# Designing a minibinder for a hemerythrin-like protein

A tryptophan, the largest of the amino acids, marks the helical site we examine on a hemerythrin-like domain-containing protein from Eubacteriales. Farther along the same helix lie two glycines, whose lack of side chains lets a partner come close to the backbone. Every structure and binding effect described here is computed, and none is an experimental finding.

Target sequence, possibly one domain of the protein: MERNNEGAEPMINEMVRKHHQQIRRAIQELQEDVYQEQEVVNNQLWIALRIGTLTGILNVHLKYEDEQLYPYLLQHPREEVRAISKVFKKEMGDLSLIFESYKDKYLKKPDELVKNSSQFIIDTNSILYEISKRVEKEEHELFPLLD

Starting minibinder, 86 residues: MEPAVEALKEIKKSGLNSDSLKRMVEEALGVPESKIKSLYISAVVPDPPTLTLIIELEDDESESSYLMTIDLSNPDKYDYTLEKIS

The predicted pose of the binder on its target:
Amino acid sequence: MERNNEGAEPMINEMVRKHHQQIRRAIQELQEDVYQEQEVVNNQLWIALRIGTLTGILNVHLKYEDEQLYPYLLQHPREEVRAISKVFKKEMGDLSLIFESYKDKYLKKPDELVKNSSQFIIDTNSILYEISKRVEKEEHELFPLLD
Amino acid sequence: MEPAVEALKEIKKSGLNSDSLKRMVEEALGVPESKIKSLYISAVVPDPPTLTLIIELEDDESESSYLMTIDLSNPDKYDYTLEKIS
């Protein structure tokens, strides 16, 4: 009996925090490559691969949240937990759309980064900040609900 | 060490670049570069290390889109799959 209850929450908590470490590392590595126009121009494919890596890690994390985290939280006995979880899920959907729009703007053609490199740097720093802010918000406000 | 990070290092060492990636797509789809409307890296995922491309073809009446999934596990030969998604 205790094994079933303890197996779900600690496992979910461990996995989502592991995903967050991977996200932070991918963000840091992209920030190191995207800070000035000459680096963007010289490393277009590498930067696209870095953004693709962040995308892949985010997709794995979001799929895990949809399949494990939110089904648990949205059926929680306390209405307060369910209500908070609905808000977090909607906000993540909104952020996902913003990230897809960013990728559509800059990654659809091989030379787009060069064409708008200064704006690309600004927009990249903006989206990475928003993702980092969301990661921290989840750790401080959402994941403690697994306790 | 994360497999996706190691795969990216191997890609950089292998000399894979925008031109070689375009050639791979042209050969896989059987179309010249002029027929490719857009090509972008959609994702790089770990375990197994995989590169996912979304390719849109130029079409007079409808836009054809393809998902190309490239297995990065063997840098000597990149196996792939191709799926039409529109």

The binder approaches with its first helix and first strand. From the helix, E2 hydrogen-bonds to target Q22, L8 rests against target W46, L49 and T53, and K12 also meets W46. From the strand, Y40 reaches target L107 and K108, I41 covers A48 and L49, and V44 and V45 face the two glycines, G52 and G56. All substitutions are in the binder, and each variant is built on, and compared with, the best design so far.

## 1. V44T

Binder V44 lies against target G52 and T53, and forms a backbone-to-backbone hydrogen bond with G52. Threonine reduces predicted binding, and the variant cannot be placed reliably. The two side chains have nearly the same shape, so the likely problem is a hydroxyl replacing a methyl where it may lose water without finding a partner.

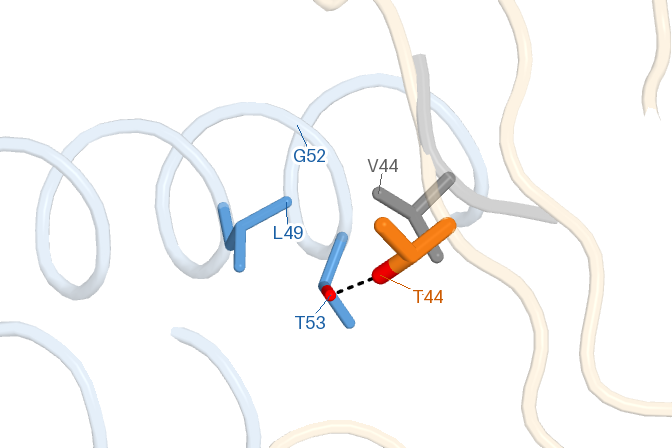
The V44T substitution beside target L49, G52 and T53, with the old side chain in gray, the new one in orange and target residues in blue. The close-ups each come from a single predicted structure, whose polar contacts are dashed; the text follows the consensus of the predictions, so the two can differ.

## 2. Y40L

The ring of binder Y40 leans on target L107 and K108. With leucine, predicted binding is essentially unchanged, although the pose is uncertain. Another hydrophobic group may serve about as well as the ring, but tyrosine stays.

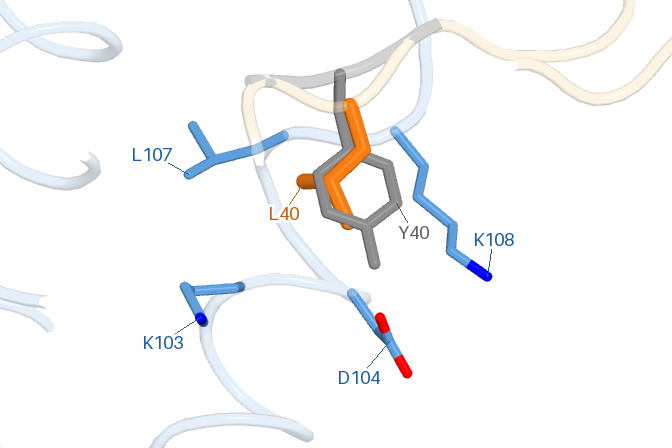
Y40L with target K103, D104, L107 and K108.

## 3. Y40F+I41T

This variant removes the hydroxyl from Y40, next to target L107 and K108, and adds one at I41, which covers target A48 and L49. It underperforms in silico and gives no dependable pose. A polar threonine seems a poor match for that nonpolar patch, though the two effects cannot be separated.

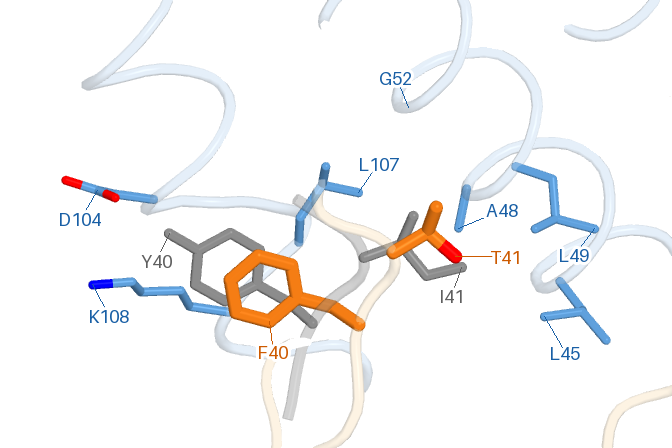
Y40F+I41T among target residues including A48, L49, L107 and K108.

## 4. K37Y

Binder K37, on the first strand, has no lasting contact with the target. Predicted binding holds level with tyrosine. The ring finds no steady partner either, which probably explains the indifference, and lysine is retained.

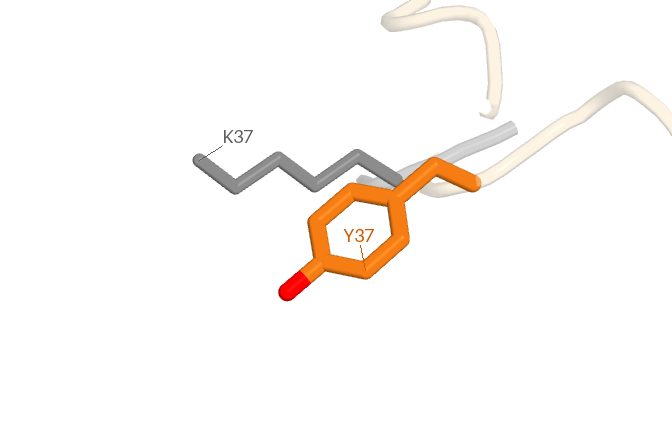
K37Y, with no target residue near enough to be drawn.

## 5. I11M

Binder I11, in the first helix, only grazes target L49. Methionine brings a predicted gain and is carried forward. The contacts do not explain why: M11 has no steady hold on the target, and binder K9 now sits near the similarly charged target R25. An unbranched side chain may suit the helix better, but that is conjecture.

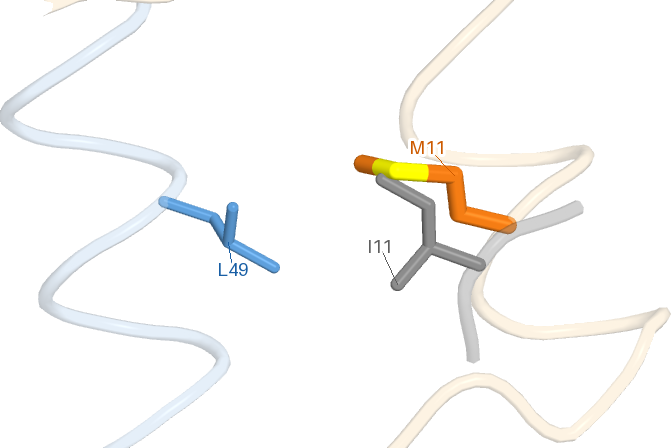
I11M beside target L49.

## 6. S38K

Binder S38 is another strand residue without a persistent target contact. Lysine makes no appreciable difference to predicted binding and is not kept. It brushes target K108, an unpromising partner for a positive charge, while binder Y40 loses its contact with target L107.

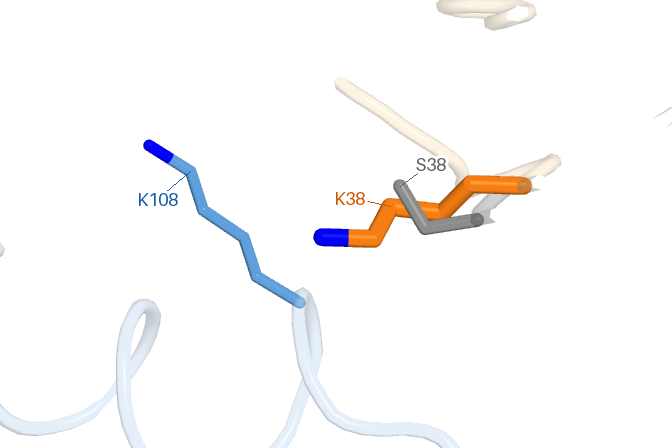
S38K beside target K108.

## 7. M11F+I41P

Phenylalanine replaces M11, which has no steady target contact, and proline replaces I41, which sits on target A48 and L49. The modelled interface deteriorates sharply, leaving no trustworthy pose. Proline lacks a backbone NH and often disrupts strands, so it is a natural suspect, but the rigid ring at position 11 could also contribute.

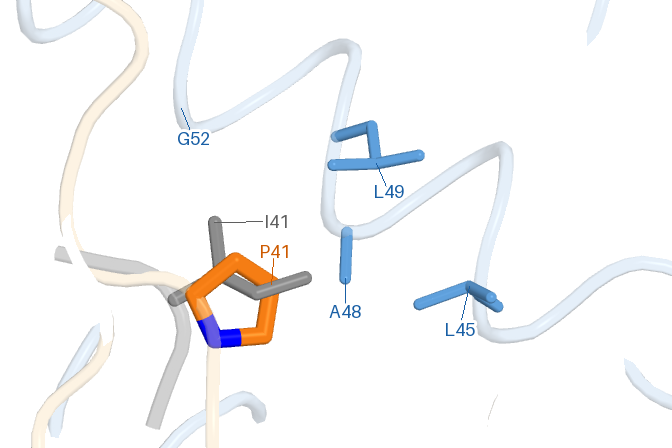
The I41P substitution with target L45, A48, L49 and G52.

## 8. S18V

Binder S18, in the second helix, makes glancing contact with target L45. Valine causes a large predicted loss, and the binder's placement becomes uncertain. A nearby leucine might seem to invite a hydrophobic partner, but serine is well suited to the start of a helix, and a branched side chain may disturb that local structure.

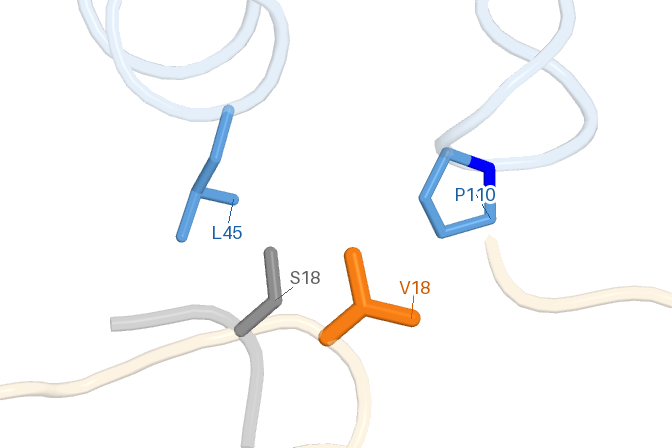
S18V with target L45 and P110.

## 9. P46R

Binder P46, in the loop after the first strand, rests on target V60. Arginine is expected to reduce affinity greatly, and no reliable complex emerges. Proline offers both a compact nonpolar surface and a constrained backbone, and a long, charged side chain probably sacrifices both benefits.

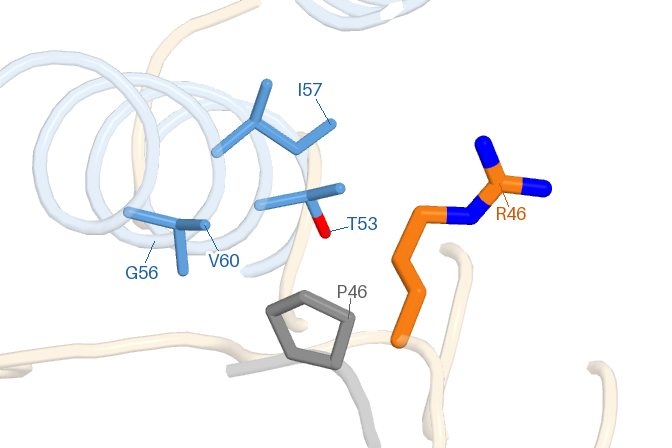
P46R laid onto the earlier design's pose, with target T53, G56, I57 and V60.

## 10. L21H+P46N

Here histidine replaces L21, which lightly touches target L45, and asparagine replaces P46 opposite target V60. Predicted binding is reduced, with the pose in doubt. The result fits a preference for proline at position 46, although a more polar residue at 21 could also unsettle the binder's second helix.

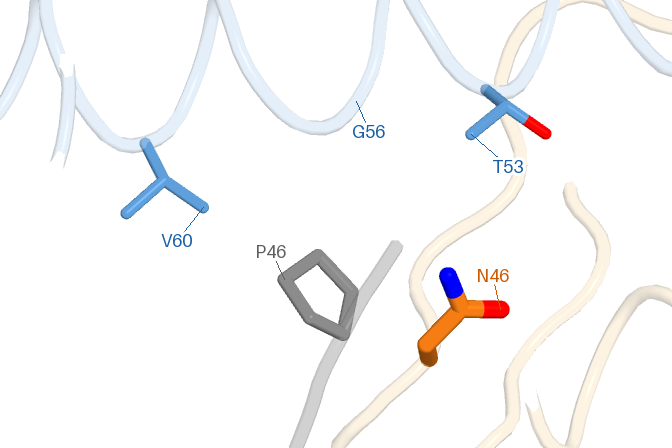
The P46N substitution with target T53, G56 and V60.

## 11. I41V

Valine shortens binder I41 by one carbon where it meets target A48 and L49. The variant performs about equally in silico, so isoleucine remains. V41 keeps both contacts, while target W46 gains binder M11 as a partner and loses L8. A branched hydrophobic residue of either size appears adequate here.

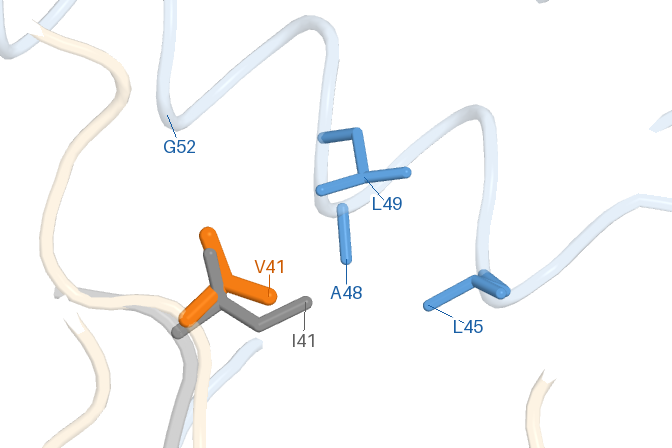
I41V with target L45, A48, L49 and G52.

## 12. A43L

Binder A43 skims target G52, T55 and G56. With leucine, predicted binding falls steeply and no convincing pose is found. The glycines probably let the strand lie so close to the target helix that a large side chain has nowhere to go. Light contact need not mean spare room.

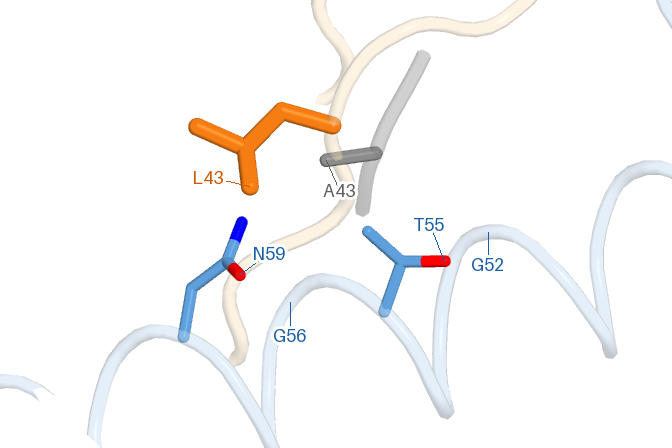
A43L laid onto the earlier design's pose, with target G52, T55, G56 and N59.

## 13. A4S+N17H

Binder A4 is in slight contact with target T53, as is the loop residue N17 with target L45. Together, serine and histidine give a predicted loss. Both light contacts persist, and the like-charge approach of binder K9 to target R25 actually disappears, so the contacts do not account for the result.

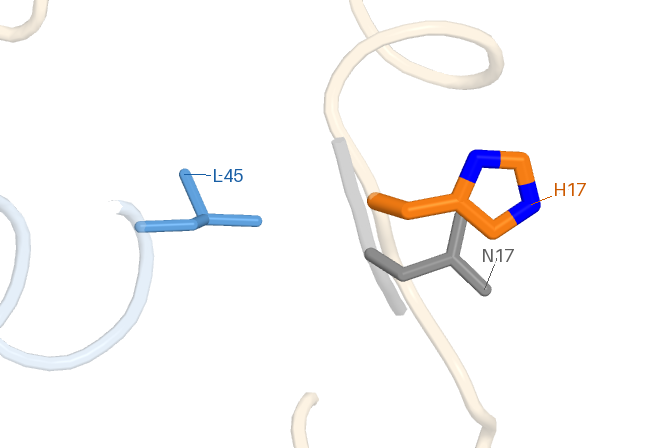
The N17H substitution beside target L45.

## 14. L8W+K12M

Binder L8 now lies against target W46 and L49, and K12 also meets W46. Tryptophan and methionine in their places underperform badly in silico, with no secure placement. The large ring may crowd a space that fits leucine, though losing the lysine could matter too. More hydrophobic bulk is no guarantee of better packing.

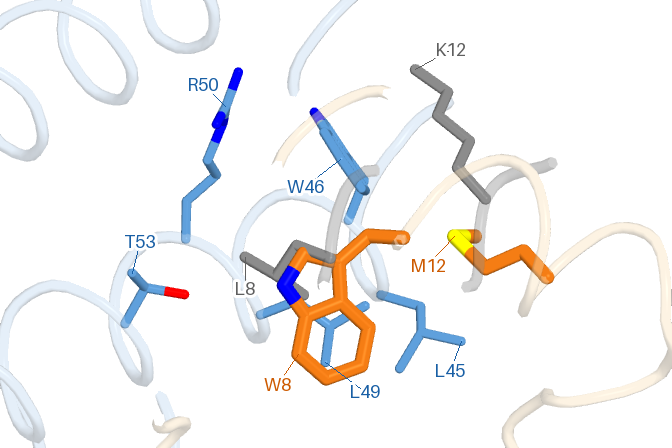
L8W+K12M with target L45, W46, L49, R50 and T53.

## 15. L16M

Binder L16, in the loop after the first helix, just reaches target L45. Methionine is expected to enhance affinity greatly, and this becomes the best design so far.

M16 settles against target W46, binder M11 joins it there, and binder L8 gains contact with target R50. Flexible, sulfur-containing side chains fit well against aromatic rings, so fuller packing around W46 is a plausible cause. It apparently outweighs the new proximity of binder K12 to target R50, both positively charged.

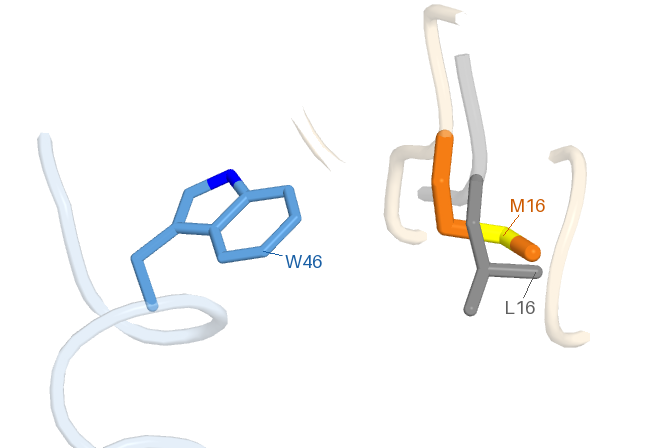
L16M beside target W46.

## 16. E2D+A4P

Binder E2 lies against target Q22, and A4 sits at the edge of target T53. With aspartate and proline, predicted binding is about the same, and neither is adopted here. P4 engages target T53 and I57, while the shorter D2 has no steady contact, so a gain and a loss may cancel.

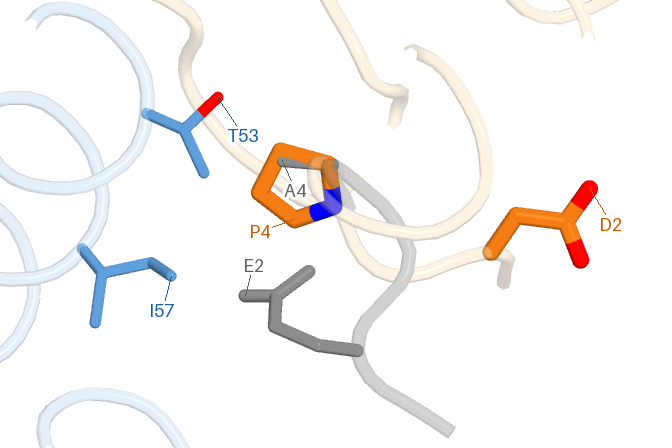
E2D+A4P near target T53 and I57, with the old binder laid onto the new pose.

## 17. E2D+M16W

Aspartate replaces E2 beside target Q22, and tryptophan replaces M16 against target W46. The modelled interface improves, and both substitutions are carried forward.

This time D2 keeps the contact with Q22, while W16 touches W46 only lightly. The contacts offer no clear explanation, and certainly no evidence of tight stacking between the two rings. Neither substitution is tested alone, so the credit belongs to the pair.

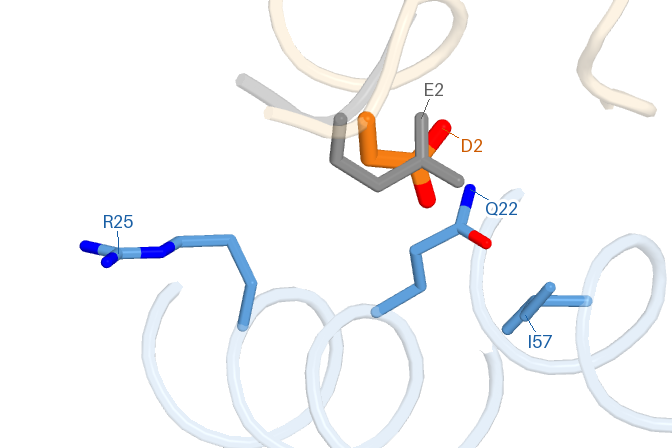
The E2D substitution with target Q22, R25 and I57.

## 18. D2S+S18R

Serine replaces D2, which meets target Q22, and arginine replaces S18 at the fringe of target L45. Predicted binding is reduced. R18 still only brushes L45, and S2 has no lasting contact. The first helix also loosens: binder A4 loses target T53, V5 loses R25, and L8 loses R50. D2 may help seat that helix, but the earlier sensitivity of position 18 leaves either substitution a possible cause.

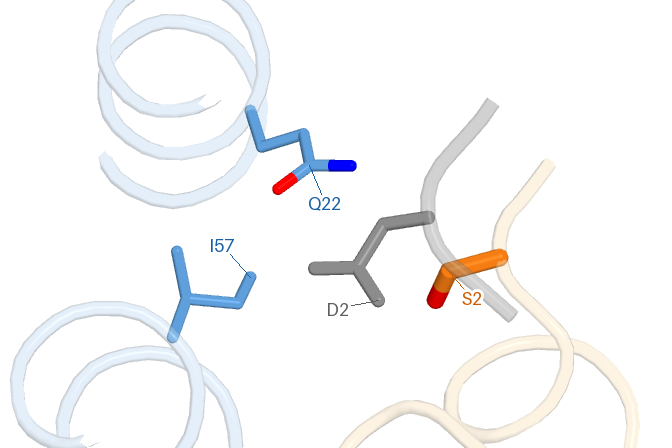
The D2S substitution with target Q22 and I57.

## 19. A43G

In the best design so far, the methyl group of binder A43 rests on target T55. Glycine is expected to reduce affinity. It retains only a faint contact with target G52 and may also make the strand more flexible. Taken with A43L, this suggests a space sized for about one methyl group.

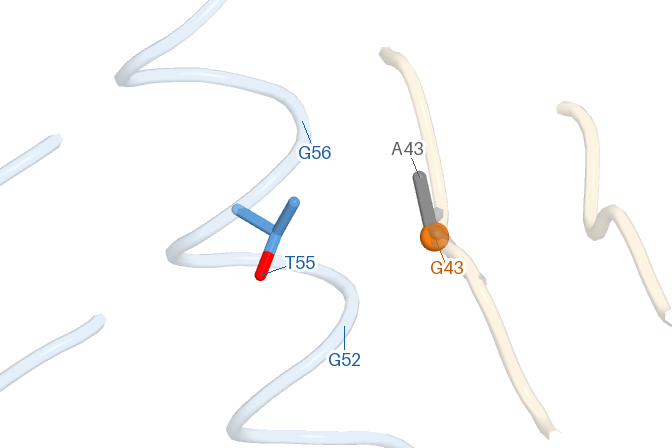
A43G with target G52, T55 and G56.

## The final design and what the target asks of a binder

The best design overall is variant 17, which differs from the start by E2D+I11M+L16W. It far outperforms the starting design in silico, and its interface is predicted with confidence.

Final sequence: MDPAVEALKEMKKSGWNSDSLKRMVEEALGVPESKIKSLYISAVVPDPPTLTLIIELEDDESESSYLMTIDLSNPDKYDYTLEKIS

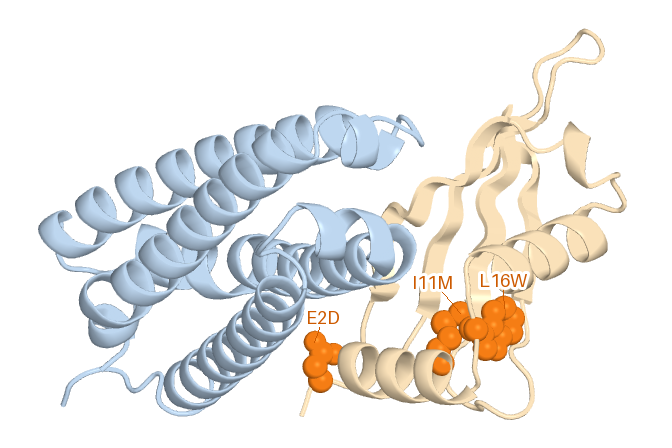
The whole final complex, with the target in pale blue, the binder in pale orange and the side chains that differ from the start as orange spheres.

The predictions favor a binder that gathers side chains around target W46 and L49. In the final model, binder M11 and K12 meet W46, L8 spans target L49, R50 and T53, and L51 adds to the cover of L49. Methionine is favored over isoleucine at binder position 11 and over leucine at 16, where tryptophan does better still when accompanied by D2. Toward the start of the helix, binder D2 meets target Q22, A4 and V5 share target T53, and K9 forms a salt bridge with target E29.

Along the target's glycine face, the predictions favor a close-fitting, nonpolar strand: isoleucine or valine at binder position 41, alanine at 43, valine at 44 with its backbone bond to target G52, and then proline at 46 against target V60. Binder positions 37, 38 and 40 appear more tolerant, and serine is the safest choice at 18.

The changes to avoid, on these predictions, are growing or shrinking binder A43, adding a hydroxyl at 44, putting a charged or polar residue at 46, and placing valine at 18. Threonine or proline at 41 and tryptophan at 8 also warrant caution, although each is seen only alongside another substitution.